Researcher: The target is the ArsR-family transcriptional regulator from Salisediminibacterium.
Target sequence: MKQTLSILNQKESRSLLANVRDQHAGLRNAADTAAVYKALGDPVRLEILGMLVERRCCKCELVDALDGAASTITHHLSILEKAGLIASSKDGKYTLFHLHADKEKVKQWLRGWM
The binder is an antibody Fv with a heavy chain (HC) and a light chain (LC), each numbered sequentially from its first residue.
Starting binder: VH: QVQLVQSGAEVKKPGASVKVSCRASGYSFTKYEIHWVRQAPGQGLEWMGWSLALFGSTNYTQKFQGRVTLTTDTSINTAYMELSRLRPDDTAVYYCARRKGPSVSENYFDPWGQGTLVTVSS VL: QSVLTQPPSASGSPGQSVTISCTGTSNDFGDDYYVSWYQHHPGKAPKLMIYEDSKRPSGVPDRFSGSKSGNTASLTVSGLQAEDEADYYCNSEISIRIWVFGGGTKLTVL

Backbone model:
Amino acid sequence: MKQTLSILNQKESRSLLANVRDQHAGLRNAADTAAVYKALGDPVRLEILGMLVERRCCKCELVDALDGAASTITHHLSILEKAGLIASSKDGKYTLFHLHADKEKVKQWLRGWM
Amino acid sequence: QVQLVQSGAEVKKPGASVKVSCRASGYSFTKYEIHWVRQAPGQGLEWMGWSLALFGSTNYTQKFQGRVTLTTDTSINTAYMELSRLRPDDTAVYYCARRKGPSVSENYFDPWGQGTLVTVSS
Amino acid sequence: QSVLTQPPSASGSPGQSVTISCTGTSNDFGDDYYVSWYQHHPGKAPKLMIYEDSKRPSGVPDRFSGSKSGNTASLTVSGLQAEDEADYYCNSEISIRIWVFGGGTKLTVL
């Protein structure tokens, strides 16, 4: 004897989504949350964040450490900045990058799930 | 279109607390810092602190640590500044302001809220 | 005590130029930090006039200019008009995630 599945209608499905949005703060602004996860989904950007956990860095220091082209590092920094993970400040002729996100949250993300 | 609208004026007695609201519209509230600045009568602008909803982070000047609490409610795009143990010299207009962005080229305050007068007297 | 020092007042006649200074206590202020300038009319919200030492946002007249040399930032208002009468504040992030305003300068148009 086959069990009939209880399938939500459109109104019930929309109510479920509304309740899920209320339950989870990250889903109230899902585009911002998704941008953070996309920015974390790259090995070079994780290494950049790891360096910035330790200290603020100029682009030159990041380029030197990661042995990457300057334009490639600039692209990664732009992604991290647009996601709200890093910020920049001036120190003489240098632009210094630093964490904009909470340092302890970044450390947790860098631990991974392995 | 981008605007910050603050709660109305308040009159408080010494020792009480006040909670000023700052409702944002026209931009992605969670990604940008909300700063709080006050001006006491006859005085200049005094920076108090900031909050960032995306990561639940805050910072304040040492002067206000222990008395100021900065919170946000992302369901209504609103930042709050609560100041406790009020003294008569906390009488001031309190402003909220958005920091334009995290980059060095966006490190300025625009827009500002209209200001909230808090009067502390017996 | 403010880390950024401004003269408490400045004045000029209509059509003249006035320069308002903002001096940091650190020898490296001019090289280390960008300065923003705000105009504040009583009863209104402050308005951004200059950012990144010398850049004007859209809608600010070009008679407002900013510069920085050594440990001193400057706001110059040329072709003074009556509506320029206001308080002017410099502002900078002088350590990571900490901002400070200068003490303010009351500009009077005579």

Modeller: Every structure and binding verdict here is computed from a modelled interface; none is a measurement.

Researcher: The first variant carries HC E33->D and HC L52->Y. In the start, E33 in CDR-H1 hydrogen-bonds to the target's H100, and L52 in CDR-H2 packs against that same histidine. Does the pair weaken the interaction?

Modeller: No, the interaction is predicted to tighten, so both swaps carry forward. D33 keeps the hydrogen bond to H100 and packs on it too. Y52 still covers H100, and its side chain also bonds to the backbone of target G84. A likely reason is that tyrosine offers an aromatic ring and a polar hydroxyl where leucine is only greasy.

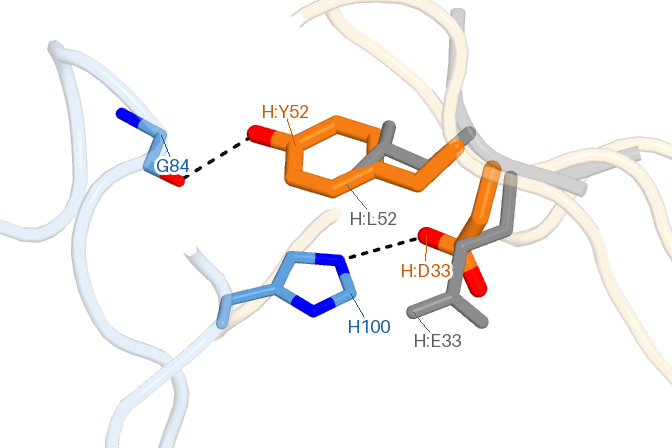
HC L52->Y and HC E33->D near target G84 and H100, with the old side chains gray, the new ones orange and the target's residues blue. These views use one predicted model apiece and draw its polar contacts as dashes; some don't hold up in repeat predictions, and the text doesn't count them.

Researcher: Next, HC S57->T in CDR-H2 and LC D32->Q in CDR-L1. S57 only grazes target H100. LC D32 bonds to the backbone of G92 but sits near D91, another acid. Does binding rise?

Modeller: Yes, it is predicted to rise, and this becomes the best design so far. T57 now packs on target D102, while LC Q32 packs on G92 and pairs with it backbone to backbone. Losing the like charge beside D91 probably helps, though the two swaps aren't separated.

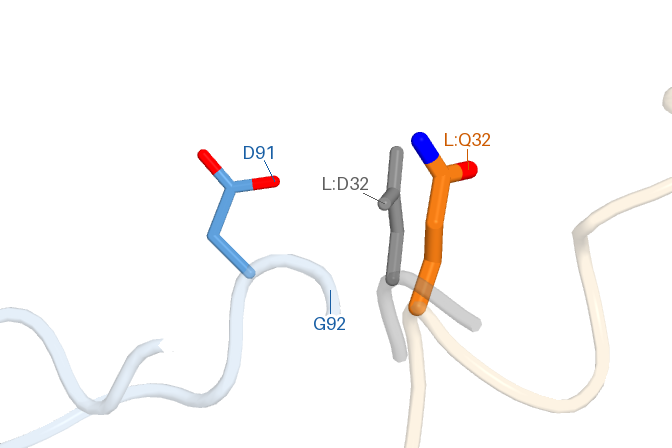
LC D32->Q beside target D91 and G92.

Researcher: Now HC K31->R and HC F55->L. K31, in CDR-H1, packs on target D32 and bonds to the backbone of K82. F55, in CDR-H2, lies against V36, L85, A101 and W109, and its backbone bonds to K105. In what direction would this move binding?

Modeller: Downward, by prediction, so neither swap is kept. R31 holds its contacts and adds a salt bridge with D32. L55 keeps everything except W109. Elsewhere, LC K68 comes close to target K90, a like-charge clash that may contribute, but the contacts don't settle the cause.

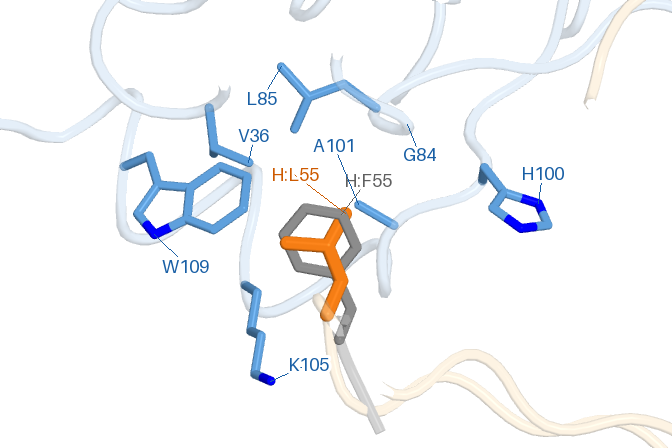
HC F55->L among target V36, L85, A101, K105 and W109.

Researcher: On the light chain, D31->G and Y34->R, both in CDR-L1. The backbone of D31 bonds to target K90, and Y34 packs on K90. Do these raise binding?

Modeller: They don't; they are expected to lower it, and the best design so far stands. G31 has no steady contact with the target. R34 still packs on K90, but now positive faces positive, which probably hurts. The variant can't say how much G31 adds to the loss.

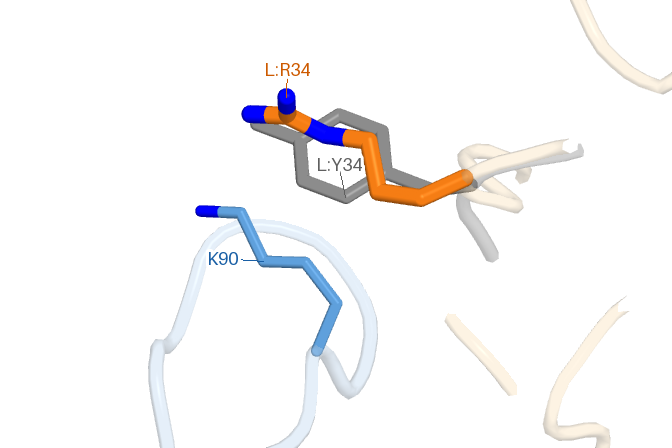
LC Y34->R against target K90.

Researcher: Four swaps at once: HC Y52->H, HC F55->Y, HC P102->I and LC E93->T. Y52 touches G84 and H100, and F55 fills its greasy pocket. P102, in CDR-H3, packs on E81 and A87 and pairs with the backbone of S88. LC E93, in CDR-L3, hydrogen-bonds to S89. Gain or loss, in your view?

Modeller: Seemingly a heavy loss, and none is kept. The model no longer places the binder with any confidence, so there are no new contacts to read and no single swap to blame.

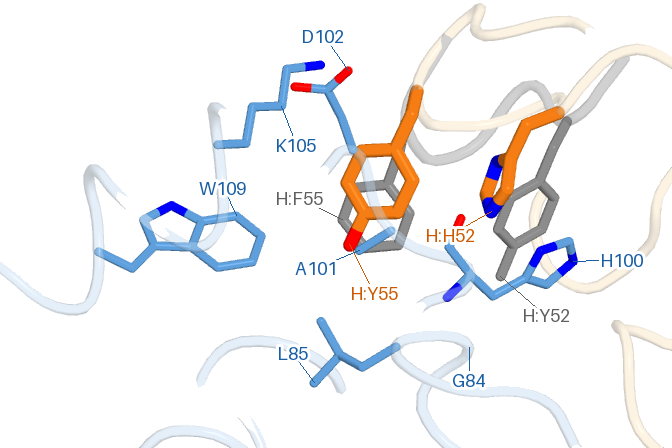
HC F55->Y and HC Y52->H laid onto the earlier design's pose, near target G84, L85, H100 and W109.

Researcher: HC P102->I again, this time with HC L54->V. L54, in CDR-H2, only brushes target D32, V36, A83 and G84; P102 has the contacts just described. Briefly, what happens to binding?

Modeller: Badly impaired, by prediction, and the variant is dropped. Again no trustworthy placement emerges. P102->I is common to both collapses, which makes it a suspect, but it never appears alone.

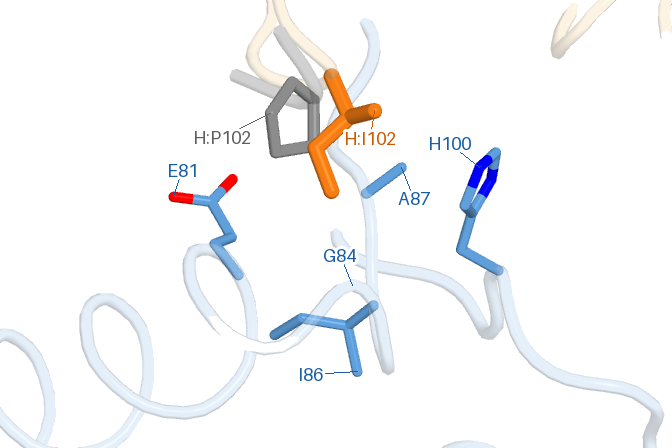
HC P102->I near target E81, A87 and H100.

Researcher: Then HC F55->V with HC T57->N. F55 still packs on V36, L85, A101 and W109, and T57 on D102. Is the interaction weakened?

Modeller: Yes, it is predicted to weaken, so F55 and T57 stay. V55 keeps A101, W109 and the backbone bond to K105 but loses V36 and L85. N57 trades D102 for a hydrogen bond to the backbone of H100. Valine is smaller than phenylalanine and probably fills the pocket less well.

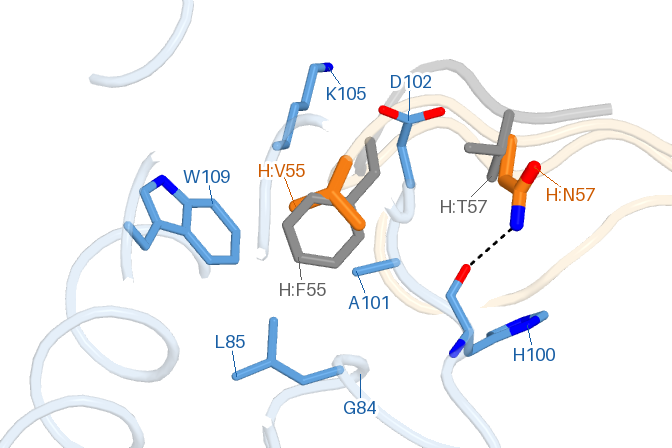
HC F55->V and HC T57->N near target L85, H100, A101, D102 and W109.

Researcher: HC K31->R and HC F55->L return, joined by HC K100->Q in CDR-H3 and LC R97->P in CDR-L3. K31 and F55 have their earlier contacts, K100 has no steady one, and LC R97 packs on target H98. Does binding rise or fall?

Modeller: It is predicted to rise, and all four swaps carry forward. R31 packs on D32, and L55 again keeps all but W109. Q100 and LC P97 touch nothing steadily, while L54 now packs on D32 and T57 bonds to the backbone of H100. The first two swaps lost without the other two, so the additions matter in this setting. Each removes a positive charge, which may suit a target face containing K90 and K105.

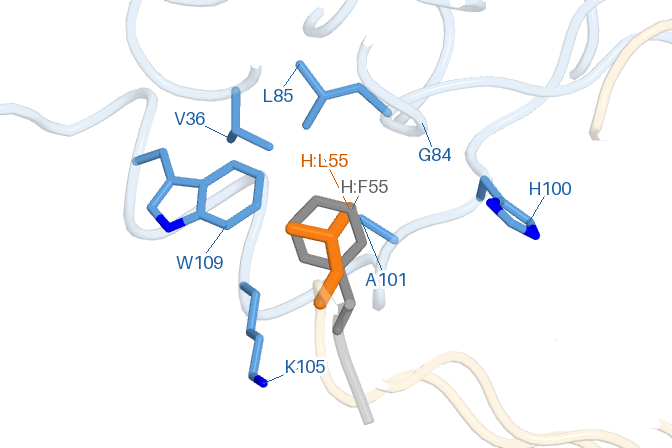
HC F55->L near target V36, L85, A101, K105 and W109.

Researcher: From that design, HC D33->K, HC S103->K, HC V104->T and LC E93->D. D33 grazes H100, and S103 grazes E81 and S88. V104, in CDR-H3, packs on S88, S89 and K90 and makes backbone bonds to S88. LC E93 bonds to S89. Which way does binding move?

Modeller: Sharply downward, by prediction; nothing is kept. The placement is lost, so the contacts can't apportion blame. One possible factor is D33->K, which swaps a negative charge for a positive one beside a histidine.

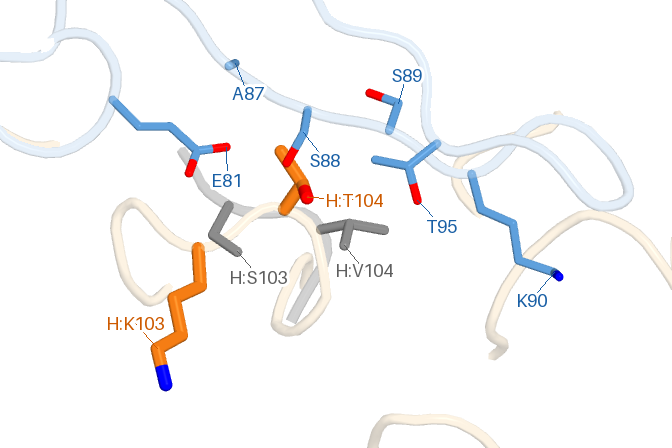
HC V104->T and HC S103->K laid onto the earlier design's pose, near target E81, S88, S89 and K90.

Researcher: HC S28->D, D33->E, L55->I and G56->R. S28, in CDR-H1, hydrogen-bonds to target D32. D33 grazes H100, L55 packs on V36, L85 and A101, and G56 grazes K105. Is binding raised?

Modeller: It isn't; a large drop is predicted, and the best design so far stands. No confident placement survives. Like charges may be part of it: D28 would face D32, and R56 would sit near K105.

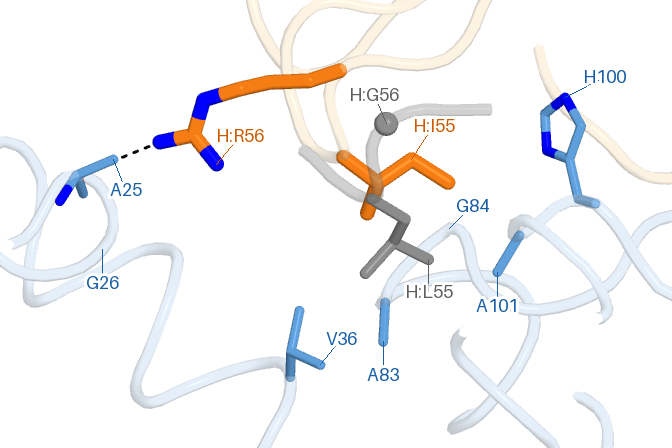
HC L55->I and HC G56->R near target V36, G84, H100 and A101.

Researcher: HC S28->L, HC L54->A, HC T57->Y and LC I96->T. S28 bonds to D32; L54 packs on D32 and V36; T57 packs on A101 and bonds to the backbone of H100; LC I96, in CDR-L3, packs on R56, S89 and H98. A gain or a loss?

Modeller: Seemingly a large loss, so all four are dropped. The model again finds no reliable placement. Leucine's side chain can't replace serine's hydrogen bond to D32, which may be one factor among four.

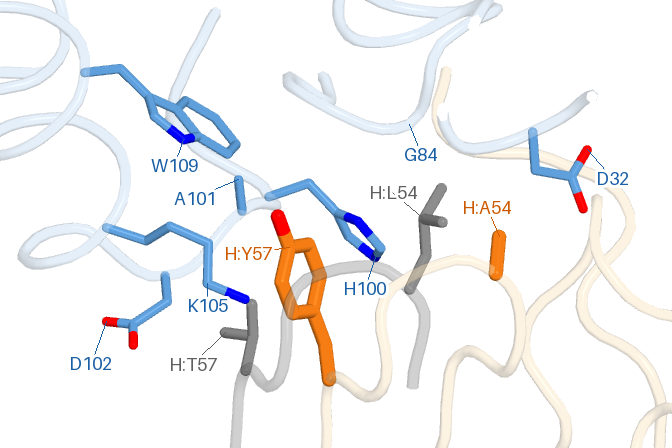
HC T57->Y and HC L54->A near target D32, H100, A101 and D102.

Researcher: HC R31->Y and HC S103->D. R31 packs on D32, and S103 grazes E81 and S88. Briefly, the effect?

Modeller: Much weaker binding is predicted, and neither swap stays. The placement is lost here too. Both changes look unfavourable on charge: Y31 gives up a positive group beside D32, and D103 brings a negative one near E81.

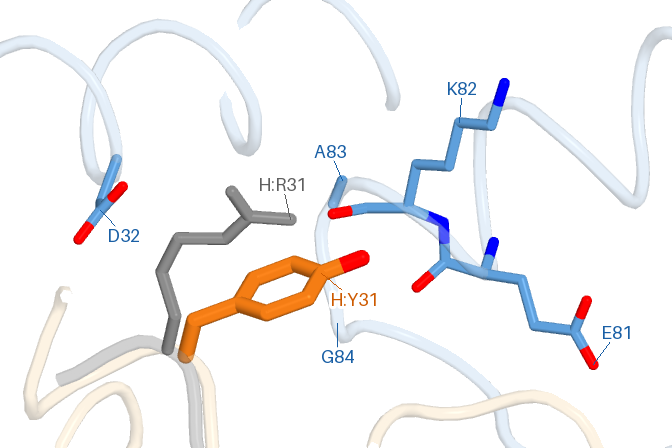
HC R31->Y laid onto the earlier design's pose, near target D32, E81 and K82.

Researcher: HC Y52->L and HC V104->A. Y52 packs on G84 and H100; V104 packs on S88, S89 and K90, with backbone bonds to S88. Does this weaken the interaction?

Modeller: Yes, by prediction, and the swaps are rejected. L52 keeps G84 but loses H100. A104 keeps its backbone bonds yet packs only on S89, probably because alanine is smaller. HC R99 also loses its hydrogen bond to H100.

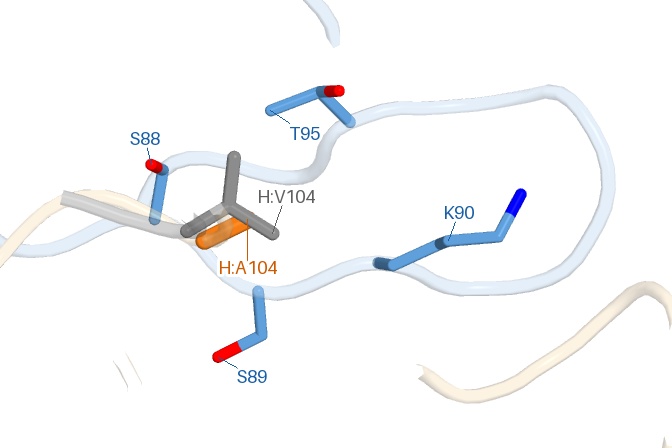
HC V104->A near target S88, S89 and K90.

Researcher: HC W50->Y, HC L54->I, HC V104->L and LC Q32->M. W50, in CDR-H2, packs on H100, and L54 on D32 and V36. V104 is as before. LC Q32 hydrogen-bonds to D91 and pairs with the backbone of G92. Does binding rise?

Modeller: No, it is predicted to fall a long way, and none is kept. Y50 still packs on H100, but I54 loses V36. L104 reaches T95 but loses one of its backbone links to S88. LC M32 merely packs on D91; its nonpolar side chain can't replace glutamine's hydrogen bond, a plausible part of the loss.

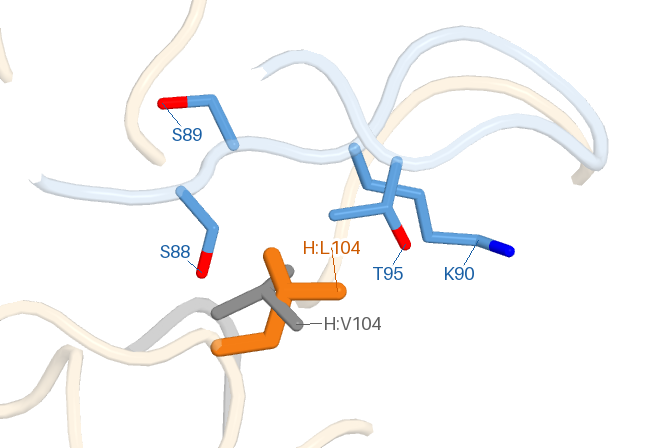
HC V104->L near target S88, S89, K90 and T95.

Researcher: Which design comes out on top, then?

Modeller: The one that brought in HC K31->R, F55->L and K100->Q with LC R97->P, on top of HC E33->D, L52->Y and S57->T and LC D32->Q. It is predicted to bind far better than the start, with moderate confidence in its interface.
Final binder: VH: QVQLVQSGAEVKKPGASVKVSCRASGYSFTRYDIHWVRQAPGQGLEWMGWSYALLGTTNYTQKFQGRVTLTTDTSINTAYMELSRLRPDDTAVYYCARRQGPSVSENYFDPWGQGTLVTVSS VL: QSVLTQPPSASGSPGQSVTISCTGTSNDFGDQYYVSWYQHHPGKAPKLMIYEDSKRPSGVPDRFSGSKSGNTASLTVSGLQAEDEADYYCNSEISIPIWVFGGGTKLTVL

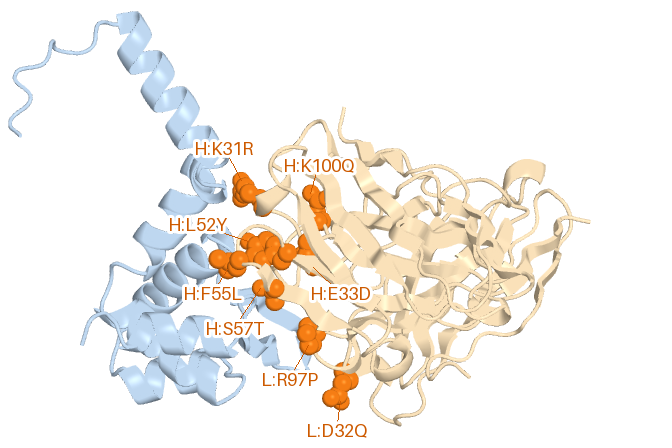
The whole final complex, target pale blue and binder pale orange, with the side chains that differ from the start as orange spheres.

Researcher: What does this target want from a binder?

Modeller: The predictions favor an aromatic cover over H100, from HC W50 and Y52, with a small acid at HC 33. HC 55 wants a nonpolar side chain that reaches V36, L85 and A101. Leucine does so in the best design, but its benefit depends on the accompanying swaps, and valine falls short. Near target D32, they favor a small polar residue at HC 28 and a positive one at HC 31.

In CDR-H3, keep P102 and V104 along the 87-90 strand; every replacement tried there sits in a losing variant, though never alone. On the light chain, an uncharged polar residue suits position 32 beside D91, and an aromatic one suits position 34 over K90.

What to avoid is mostly like charge: extra positives near K90 or K105, extra negatives near D32 or E81. Many losses came from several swaps together, so those lessons remain suspicions until each swap is tried alone.